The target is holo-[acyl-carrier-protein] synthase from Campylobacterota, the enzyme that attaches the phosphopantetheine arm to acyl carrier protein. The site is a mostly helical surface, with neighbouring strands and loops, that mixes hydrophobic and charged side chains. The binder is a nanobody (VHH).

Target sequence: MIGIDIIKISRMGALLERFGSKAMGRFLSKDEIELVKNHKTASGFWAAKEACSKALGVGIGAECGFHDITIFKSSNGAPNIRLSQKIVKEFNVKSISLSITHDGEYAIAVVTIESTAANKI

Starting nanobody: QLQLVESGGGLVQAGGSMRLSCAASGSINNNYAGWHRQAPGKQRELVAAIFFLLPLYDDSVKGRFTISRDNTKNTVYLQMNSLKVEDTAVYYCARDNLIGSDIYEYWGQGTQVTVSS

The predicted pose of the binder on its target:
């Protein structure tokens, strides 16, 4: 399963300048906010969470919320992703991988999910 | 070509209500919508946005304005209640669309909202 999302960094910038911590707390945990140094990083984290929800096939909502998805830094500084135990069990998730890139005006994220689709067959 | 069609503006008494609409003429692949306003001699300011499922508001309109979306009509609304004279402005809808690897920004032509005392 694969999901992709793209976001215009200036849009995130406008939201964060206007709405501040209120905007960030709606889609990031306190630990994730500590990792956000600028609007570019916040855009990457948003794109990652939306790409993850697309890979699950459900979108952000009742089945998978923003706080079911956690972005963290690996030891080499690269962004990484994990799912809540609820999502892992519900979707039979075996592995998840994330890539985030930034290019000028955009943040882009790709999420791949390997699942054992035991309840599909 | 994707076009945004704004409607619902006009003249209203202070304390009144008005709903603005922003309909897209084609498919939109990104879940951003924003309402901005520009009063005479002032810079355009973001008033409300919906970012995926997250509605966000400027403090000056919180509790009075509500942004919403009807996915079946590809339309975004701004419900404005308890209108004040300082809400008088041209209101612009902004939306993004993903085409290929690029995001395209679209703006409506603006709709005048005039609040009389």

Residues are numbered sequentially along each chain, not by an antibody scheme. All structures and binding changes here are computed predictions, and none has been checked by measurement. Each variant is built on, and compared with, the best design so far, called the template.

## Variant 1: L53V

Binder L53, in CDR2, rests against target I60. L53V is a probable improvement in predicted binding, and it becomes the template.

The valine contacts target F66 instead, and binder framework residue L46 gains contact with target R18. A shorter, still hydrophobic side chain may let the nanobody settle more comfortably.

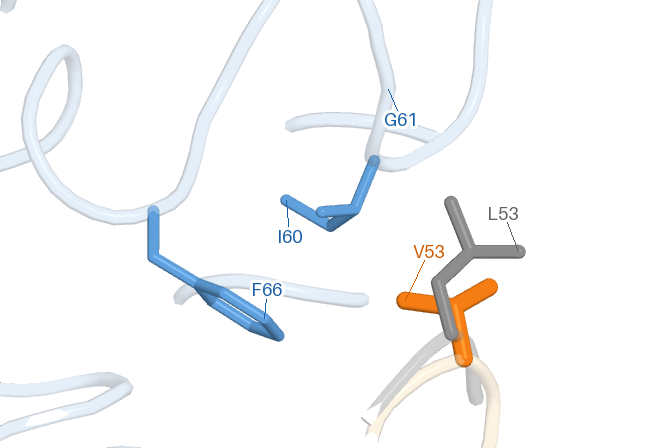
L53V with the old side chain in gray, the new one in orange, and target I60, G61 and F66 in blue. Throughout, dashed lines are the polar contacts of just the one model drawn; the text goes by what most predictions agree on, which may be fewer bonds.

## Variant 2: D102R

Binder D102, in CDR3, only grazes target Y106. For D102R, the model expects binding to rise sharply, so the mutation is carried forward.

The arginine forms a salt bridge with target E105, and replacing an acid with a base near that glutamate is the likely benefit. Other contacts adjust too: binder I103 gains a backbone hydrogen bond to target K8, and target I7 now touches binder F52 in place of I103.

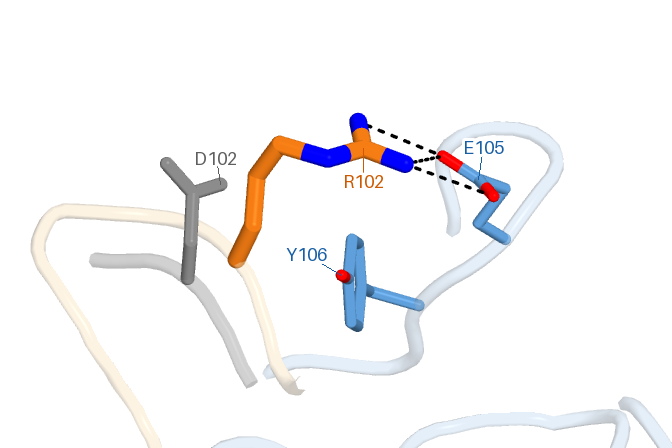
D102R beside target E105 and Y106.

## Variant 3: F51D

Binder F51, in CDR2, sits in a pocket lined by target I7, R11, M12, L15 and W46. For F51D, predicted binding is much lower.

The model cannot place this variant reliably, so there are no new contacts to read. Presumably a carboxylate pays heavily for leaving water to enter such a greasy pocket.

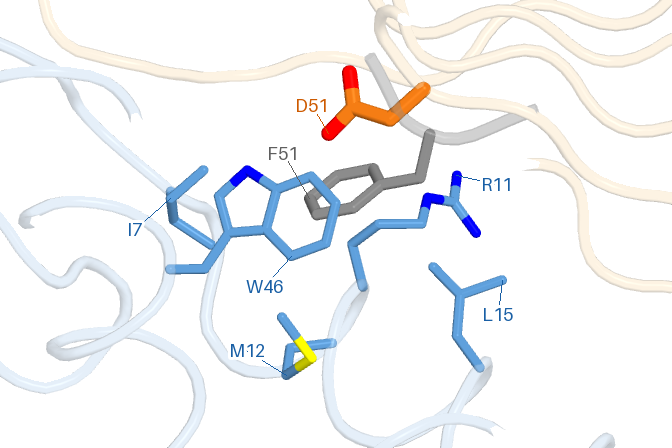
F51D laid onto the template's pose, with target I7, R11, M12, L15 and W46.

## Variant 4: F51W

F51W enlarges the same binder ring, which lies among target I7, R11, M12, L15 and W46. The prediction is a probable impairment.

Tryptophan reaches all the same residues, but binder F52 loses target D5 and I7, and binder V53 loses target F66. The extra bulk seems to fit only by displacing its CDR2 neighbours.

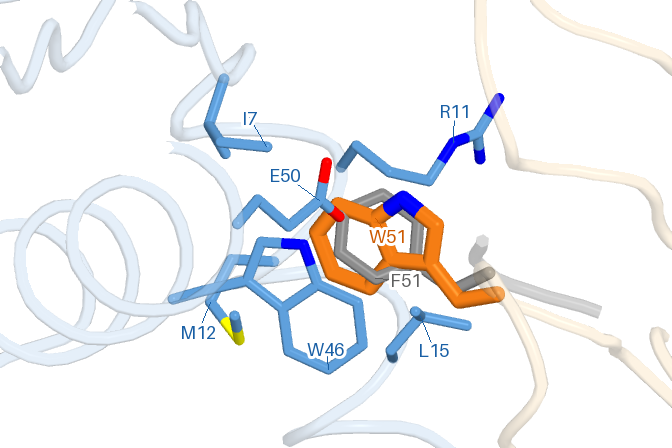
F51W among target I7, R11, M12, L15, W46 and E50.

## Variant 5: V53Y+S101M+I103A

Binder V53 touches target I60 and F66 in the current template. In CDR3, S101 skims target I6 and Y106, while I103 lies against target K8 and Y106 and makes backbone hydrogen bonds to both. For V53Y+S101M+I103A, the model expects binding to fall steeply.

Y53 keeps its neighbours and adds a hydrogen bond to target E50, and M101 stays peripheral. A103 loses the hydrogen bond to K8 and the packing against Y106. That makes I103A a plausible culprit, though it is not isolated.

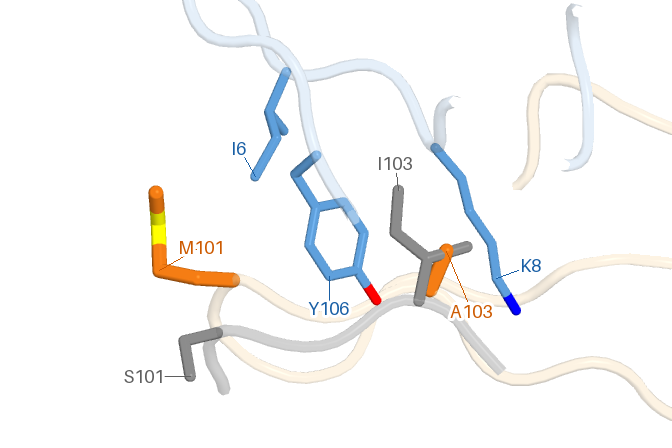
S101M and I103A near target I6, K8 and Y106.

## Variant 6: D96E

Binder D96, in CDR3, forms a salt bridge with target R11. For D96E, computed binding is steady, and the template keeps D96.

Glutamate preserves the bridge and also leans on R11, while binder Y32 loses contact with target L15. There appears to be room for a longer acid, with no net benefit.

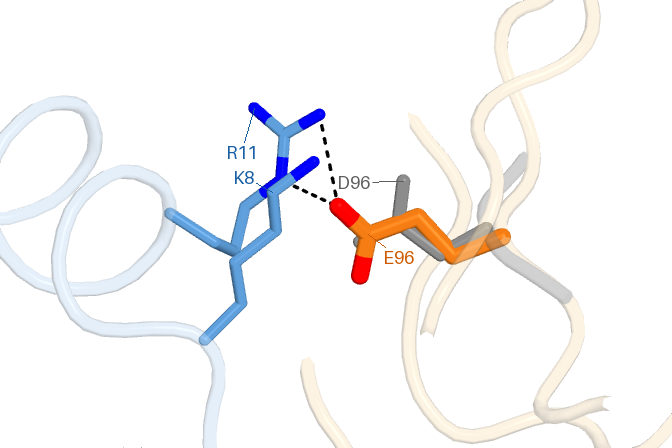
D96E with target K8 and R11.

## Variant 7: Y32V+F51Y+E105Q

Binder Y32, in CDR1, lies against target R11 and L15, and F51 fills the adjoining pocket. The binder's own E105, in CDR3, makes a salt bridge with target R11. Y32V+F51Y+E105Q is a probable impairment, predicted to be large.

V32 no longer reaches L15, Y51 loses R11, and Q105 touches R11 without a salt bridge. A looser hold around that arginine may explain the drop, but this variant cannot apportion the blame.

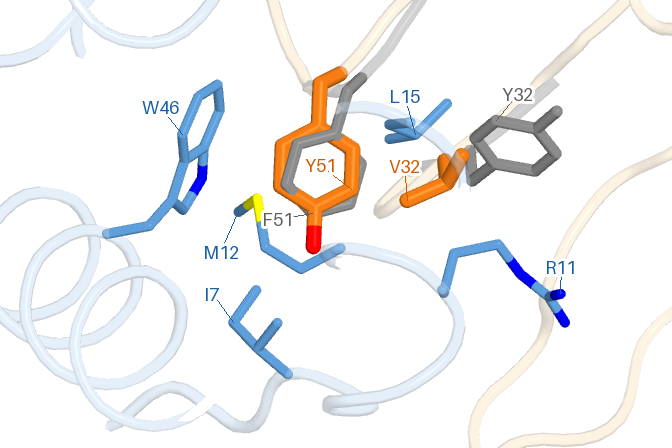
Y32V and F51Y with target I7, R11, M12, L15 and W46.

## Variant 8: L54M

Binder L54, in CDR2, nestles against target R26 and W46. For L54M, the model expects binding to hold, and leucine stays.

Methionine retains those contacts and extends to target F27. The added contact may be offset by the cost of ordering a more flexible side chain.

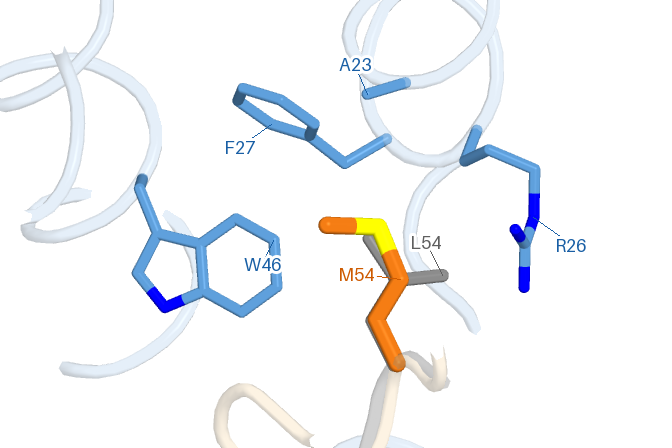
L54M near target A23, R26, F27 and W46.

## Variant 9: Y32Q

Y32Q replaces the CDR1 ring that covers target R11 and L15 with a flexible amide. Predicted binding is far lower.

No dependable bound arrangement emerges. Tyrosine offers a broad, flat face to both arginine and leucine, which glutamine probably cannot imitate.

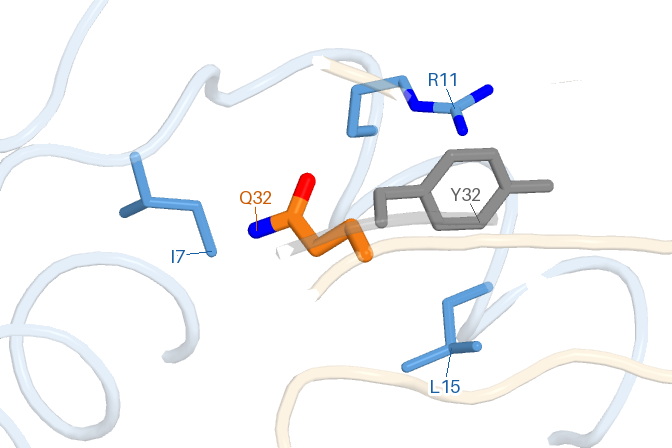
Y32Q with target I7, R11 and L15.

## Variant 10: L54P+L56D+E105K

Binder L54 contacts target R26 and W46, its CDR2 neighbour L56 covers target L15, F19 and A23, and binder E105 pairs with target R11. L54P+L56D+E105K is a probable, and severe, impairment in modelled binding.

The placement of the nanobody becomes uncertain. Any of these mutations could contribute: proline constrains the backbone, aspartate puts a charge on a hydrophobic patch, and lysine would repel R11.

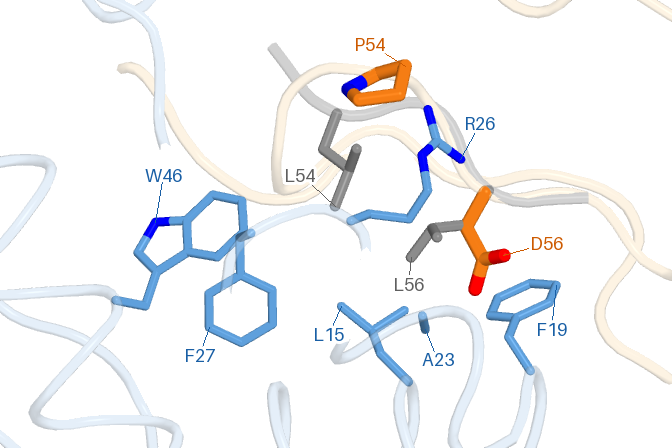
L54P and L56D laid onto the template's pose, with target L15, F19, A23, R26, F27 and W46.

## Variant 11: F52R

Binder F52, in CDR2, touches target D5, I7, W46 and E50. For F52R, the model expects binding to stay about level, so the template is unchanged.

Arginine forms salt bridges with D5 and E50, hydrogen-bonds to the backbone of target I6 and still touches W46. It also loses I7 and approaches positively charged target K54. That repulsion, plus the cost of stripping water from the charges, may cancel the gains.

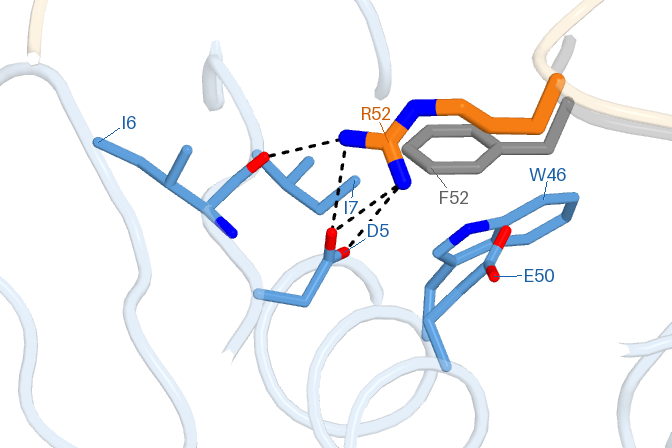
F52R among target D5, I6, I7, W46 and E50.

## Variant 12: D96Y

D96Y puts a neutral aromatic ring where a binder acid pairs with target R11. Expected binding is much lower.

The model finds no convincing complex. Since glutamate is tolerated here, the likely problem is the missing charge, the bulk of the ring, or both.

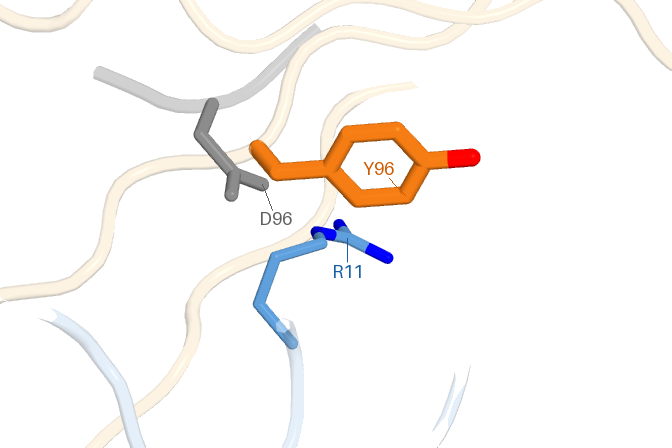
D96Y laid onto the template's pose, beside target R11.

## Variant 13: Y32S+F52I+I103E

This variant spans the CDRs. Binder Y32 meets target R11 and L15, F52 meets target D5, I7, W46 and E50, and I103 meets target K8 and Y106. For Y32S+F52I+I103E, the prediction is a probable major impairment.

The complex is too uncertain to assign contacts. Losing the tyrosine could be enough, judging by Y32Q, but the other mutations may add to it.

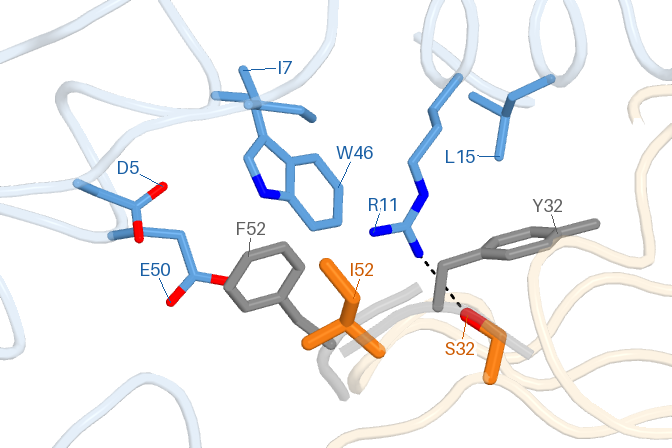
Y32S and F52I with target D5, I7, R11, L15, W46 and E50.

## Variant 14: Y32T

Y32T puts a small, branched, hydroxyl-bearing residue where the binder's tyrosine contacts target R11 and L15. The model expects binding to fall a long way.

As with glutamine, it gives no trustworthy placement. A hydroxyl alone is apparently no substitute for the ring's reach and surface.

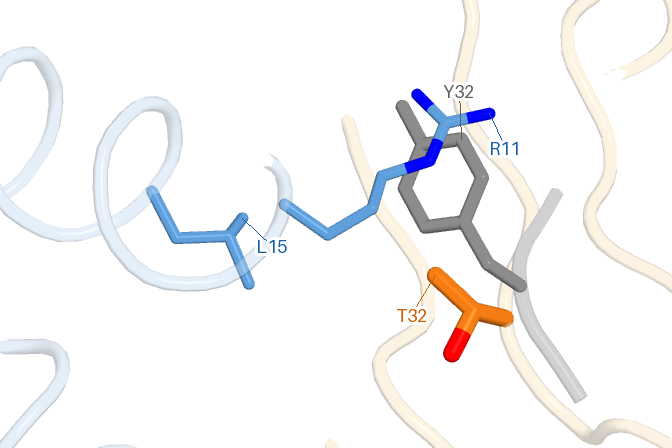
Y32T beside target R11 and L15.

## Variant 15: E105D

Binder E105 makes a salt bridge with target R11, and E105D shortens it by a methylene. Predicted binding is far lower.

Aspartate still pairs with R11 and adds a bridge to target K8. Elsewhere, binder E45 gains packing against target R18, and binder F52 loses target D5. These contacts do not explain so large a drop.

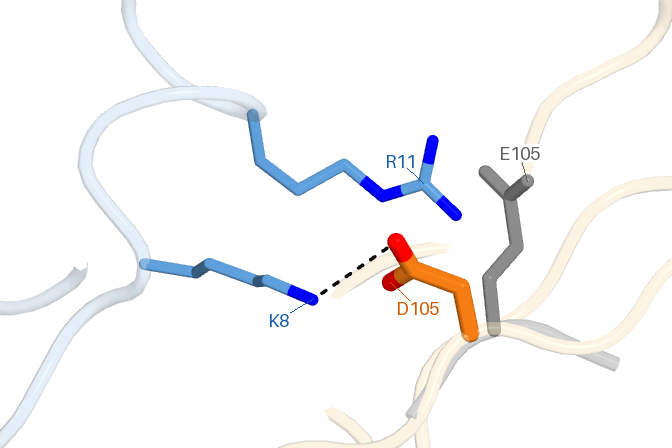
Binder E105D with target K8 and R11.

## Variant 16: L56T

Binder L56 lies across the helical patch of target L15, F19 and A23. L56T is a probable impairment, with a large predicted loss.

Threonine touches only F19, and the nanobody shifts on the target. Binder A49 loses target F19, and binder F52 loses target D5 and I7. Leucine probably helps seat all of CDR2, a job for which threonine seems too short and polar.

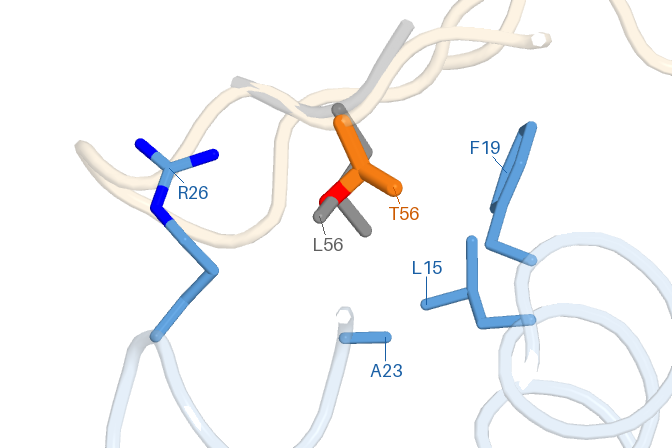
L56T near target L15, F19, A23 and R26.

## Variant 17: F51Y

F51Y, now on its own, adds a hydroxyl to the binder ring surrounded by target I7, R11, M12, L15 and W46. The model expects binding to hold, and the template stays as it is.

Tyrosine keeps the same contacts, so the pocket seems to accommodate the hydroxyl. This suggests that the drop in variant 7 owes more to Y32V, E105Q or the combination.

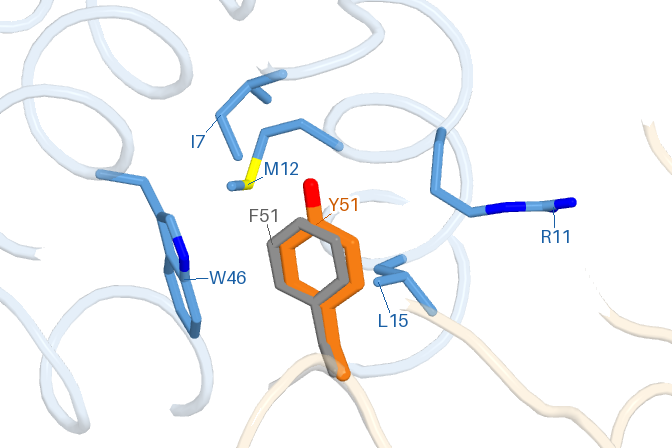
F51Y among target I7, R11, M12, L15 and W46.

## Variant 18: F51L+F52G+L54V

All these mutations shrink CDR2 side chains. Binder F51 occupies the pocket, F52 touches target D5, I7, W46 and E50, and L54 touches target R26 and W46. For F51L+F52G+L54V, predicted binding is higher, and this becomes the template.

L51 keeps target I7, L15 and W46 but gives up R11 and M12, and G52 makes almost no contact. V54 keeps its partners and picks up target F66, which binder V53 releases, while binder I103 regains target I7. A slimmer loop, with glycine's backbone freedom, may fit the surface better, but no single mutation can take the credit.

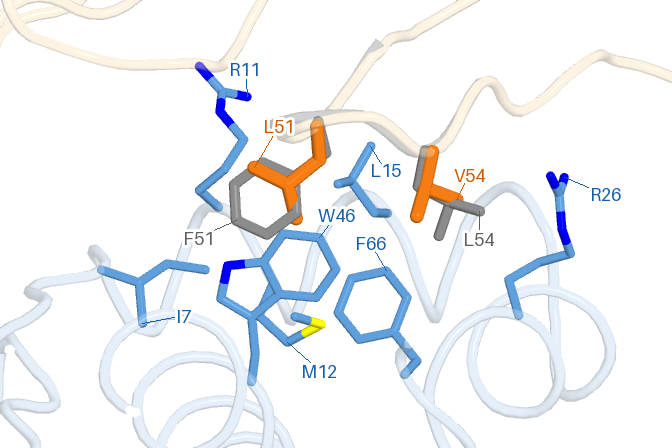
F51L and L54V with target I7, R11, M12, L15, R26, W46 and F66.

## Variant 19: I103E

Binder I103 now sits against target I7 and Y106, with backbone hydrogen bonds to target K8 and Y106. I103E is a probable impairment in computed binding and is not kept.

Glutamate holds on to Y106 but loses I7 and the hydrogen bond to K8. A branched hydrophobic residue likely does more to keep CDR3 aligned with these target strands.

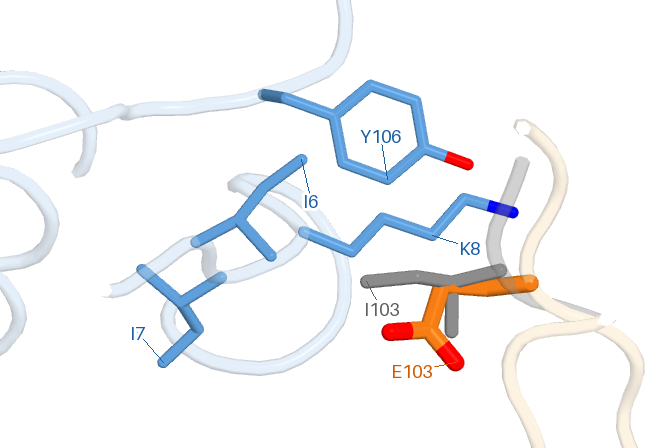
I103E beside target I6, I7, K8 and Y106.

## The best design and what the target wants

The best design is variant 18, which carries F51L+F52G+L53V+L54V+D102R relative to the start. It is predicted to bind far better than the starting nanobody, and its interface is modelled with confidence.

Final nanobody: QLQLVESGGGLVQAGGSMRLSCAASGSINNNYAGWHRQAPGKQRELVAAILGVVPLYDDSVKGRFTISRDNTKNTVYLQMNSLKVEDTAVYYCARDNLIGSRIYEYWGQGTQVTVSS

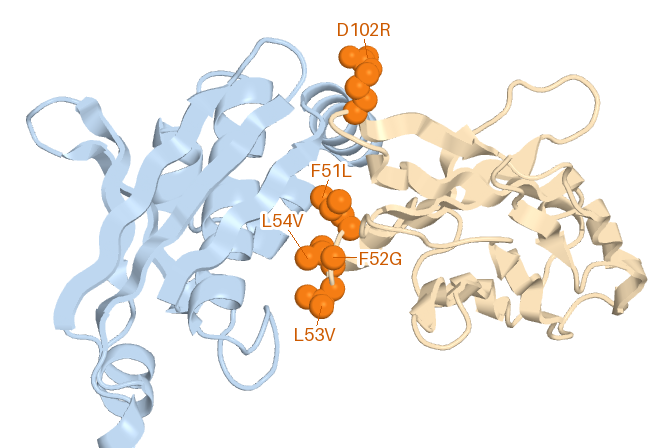
The final complex, with the target in pale blue, the binder in pale orange and side chains that differ from the start as orange spheres.

The predictions favor a compact, hydrophobic CDR2. Binder position 51 suits phenylalanine, tyrosine or, in the trimmed loop, leucine against target I7, L15 and W46. Valines serve at 53 and 54, and L56 covers target L15, F19 and A23. Position 52 is more permissive, accepting arginine alone or glycine alongside L51 and V54.

They also favor surrounding target R11 with the binder's Y32 ring, either acid at 96, and specifically glutamate at 105. Elsewhere in CDR3, they prefer arginine at 102 opposite target E105, and isoleucine at 103 along target I7, K8 and Y106. Salt bridges from binder E45 and D58 to target R18, and from binder D59 to target K22, round out the modelled interface, though no variant tests them.

On the binder, the predictions argue against aspartate or tryptophan at 51, smaller polar residues at 32 or 56, tyrosine at 96 and glutamate at 103. Extra salt bridges are no guarantee either: F52R adds them with no predicted gain, and E105D does so with a large predicted loss.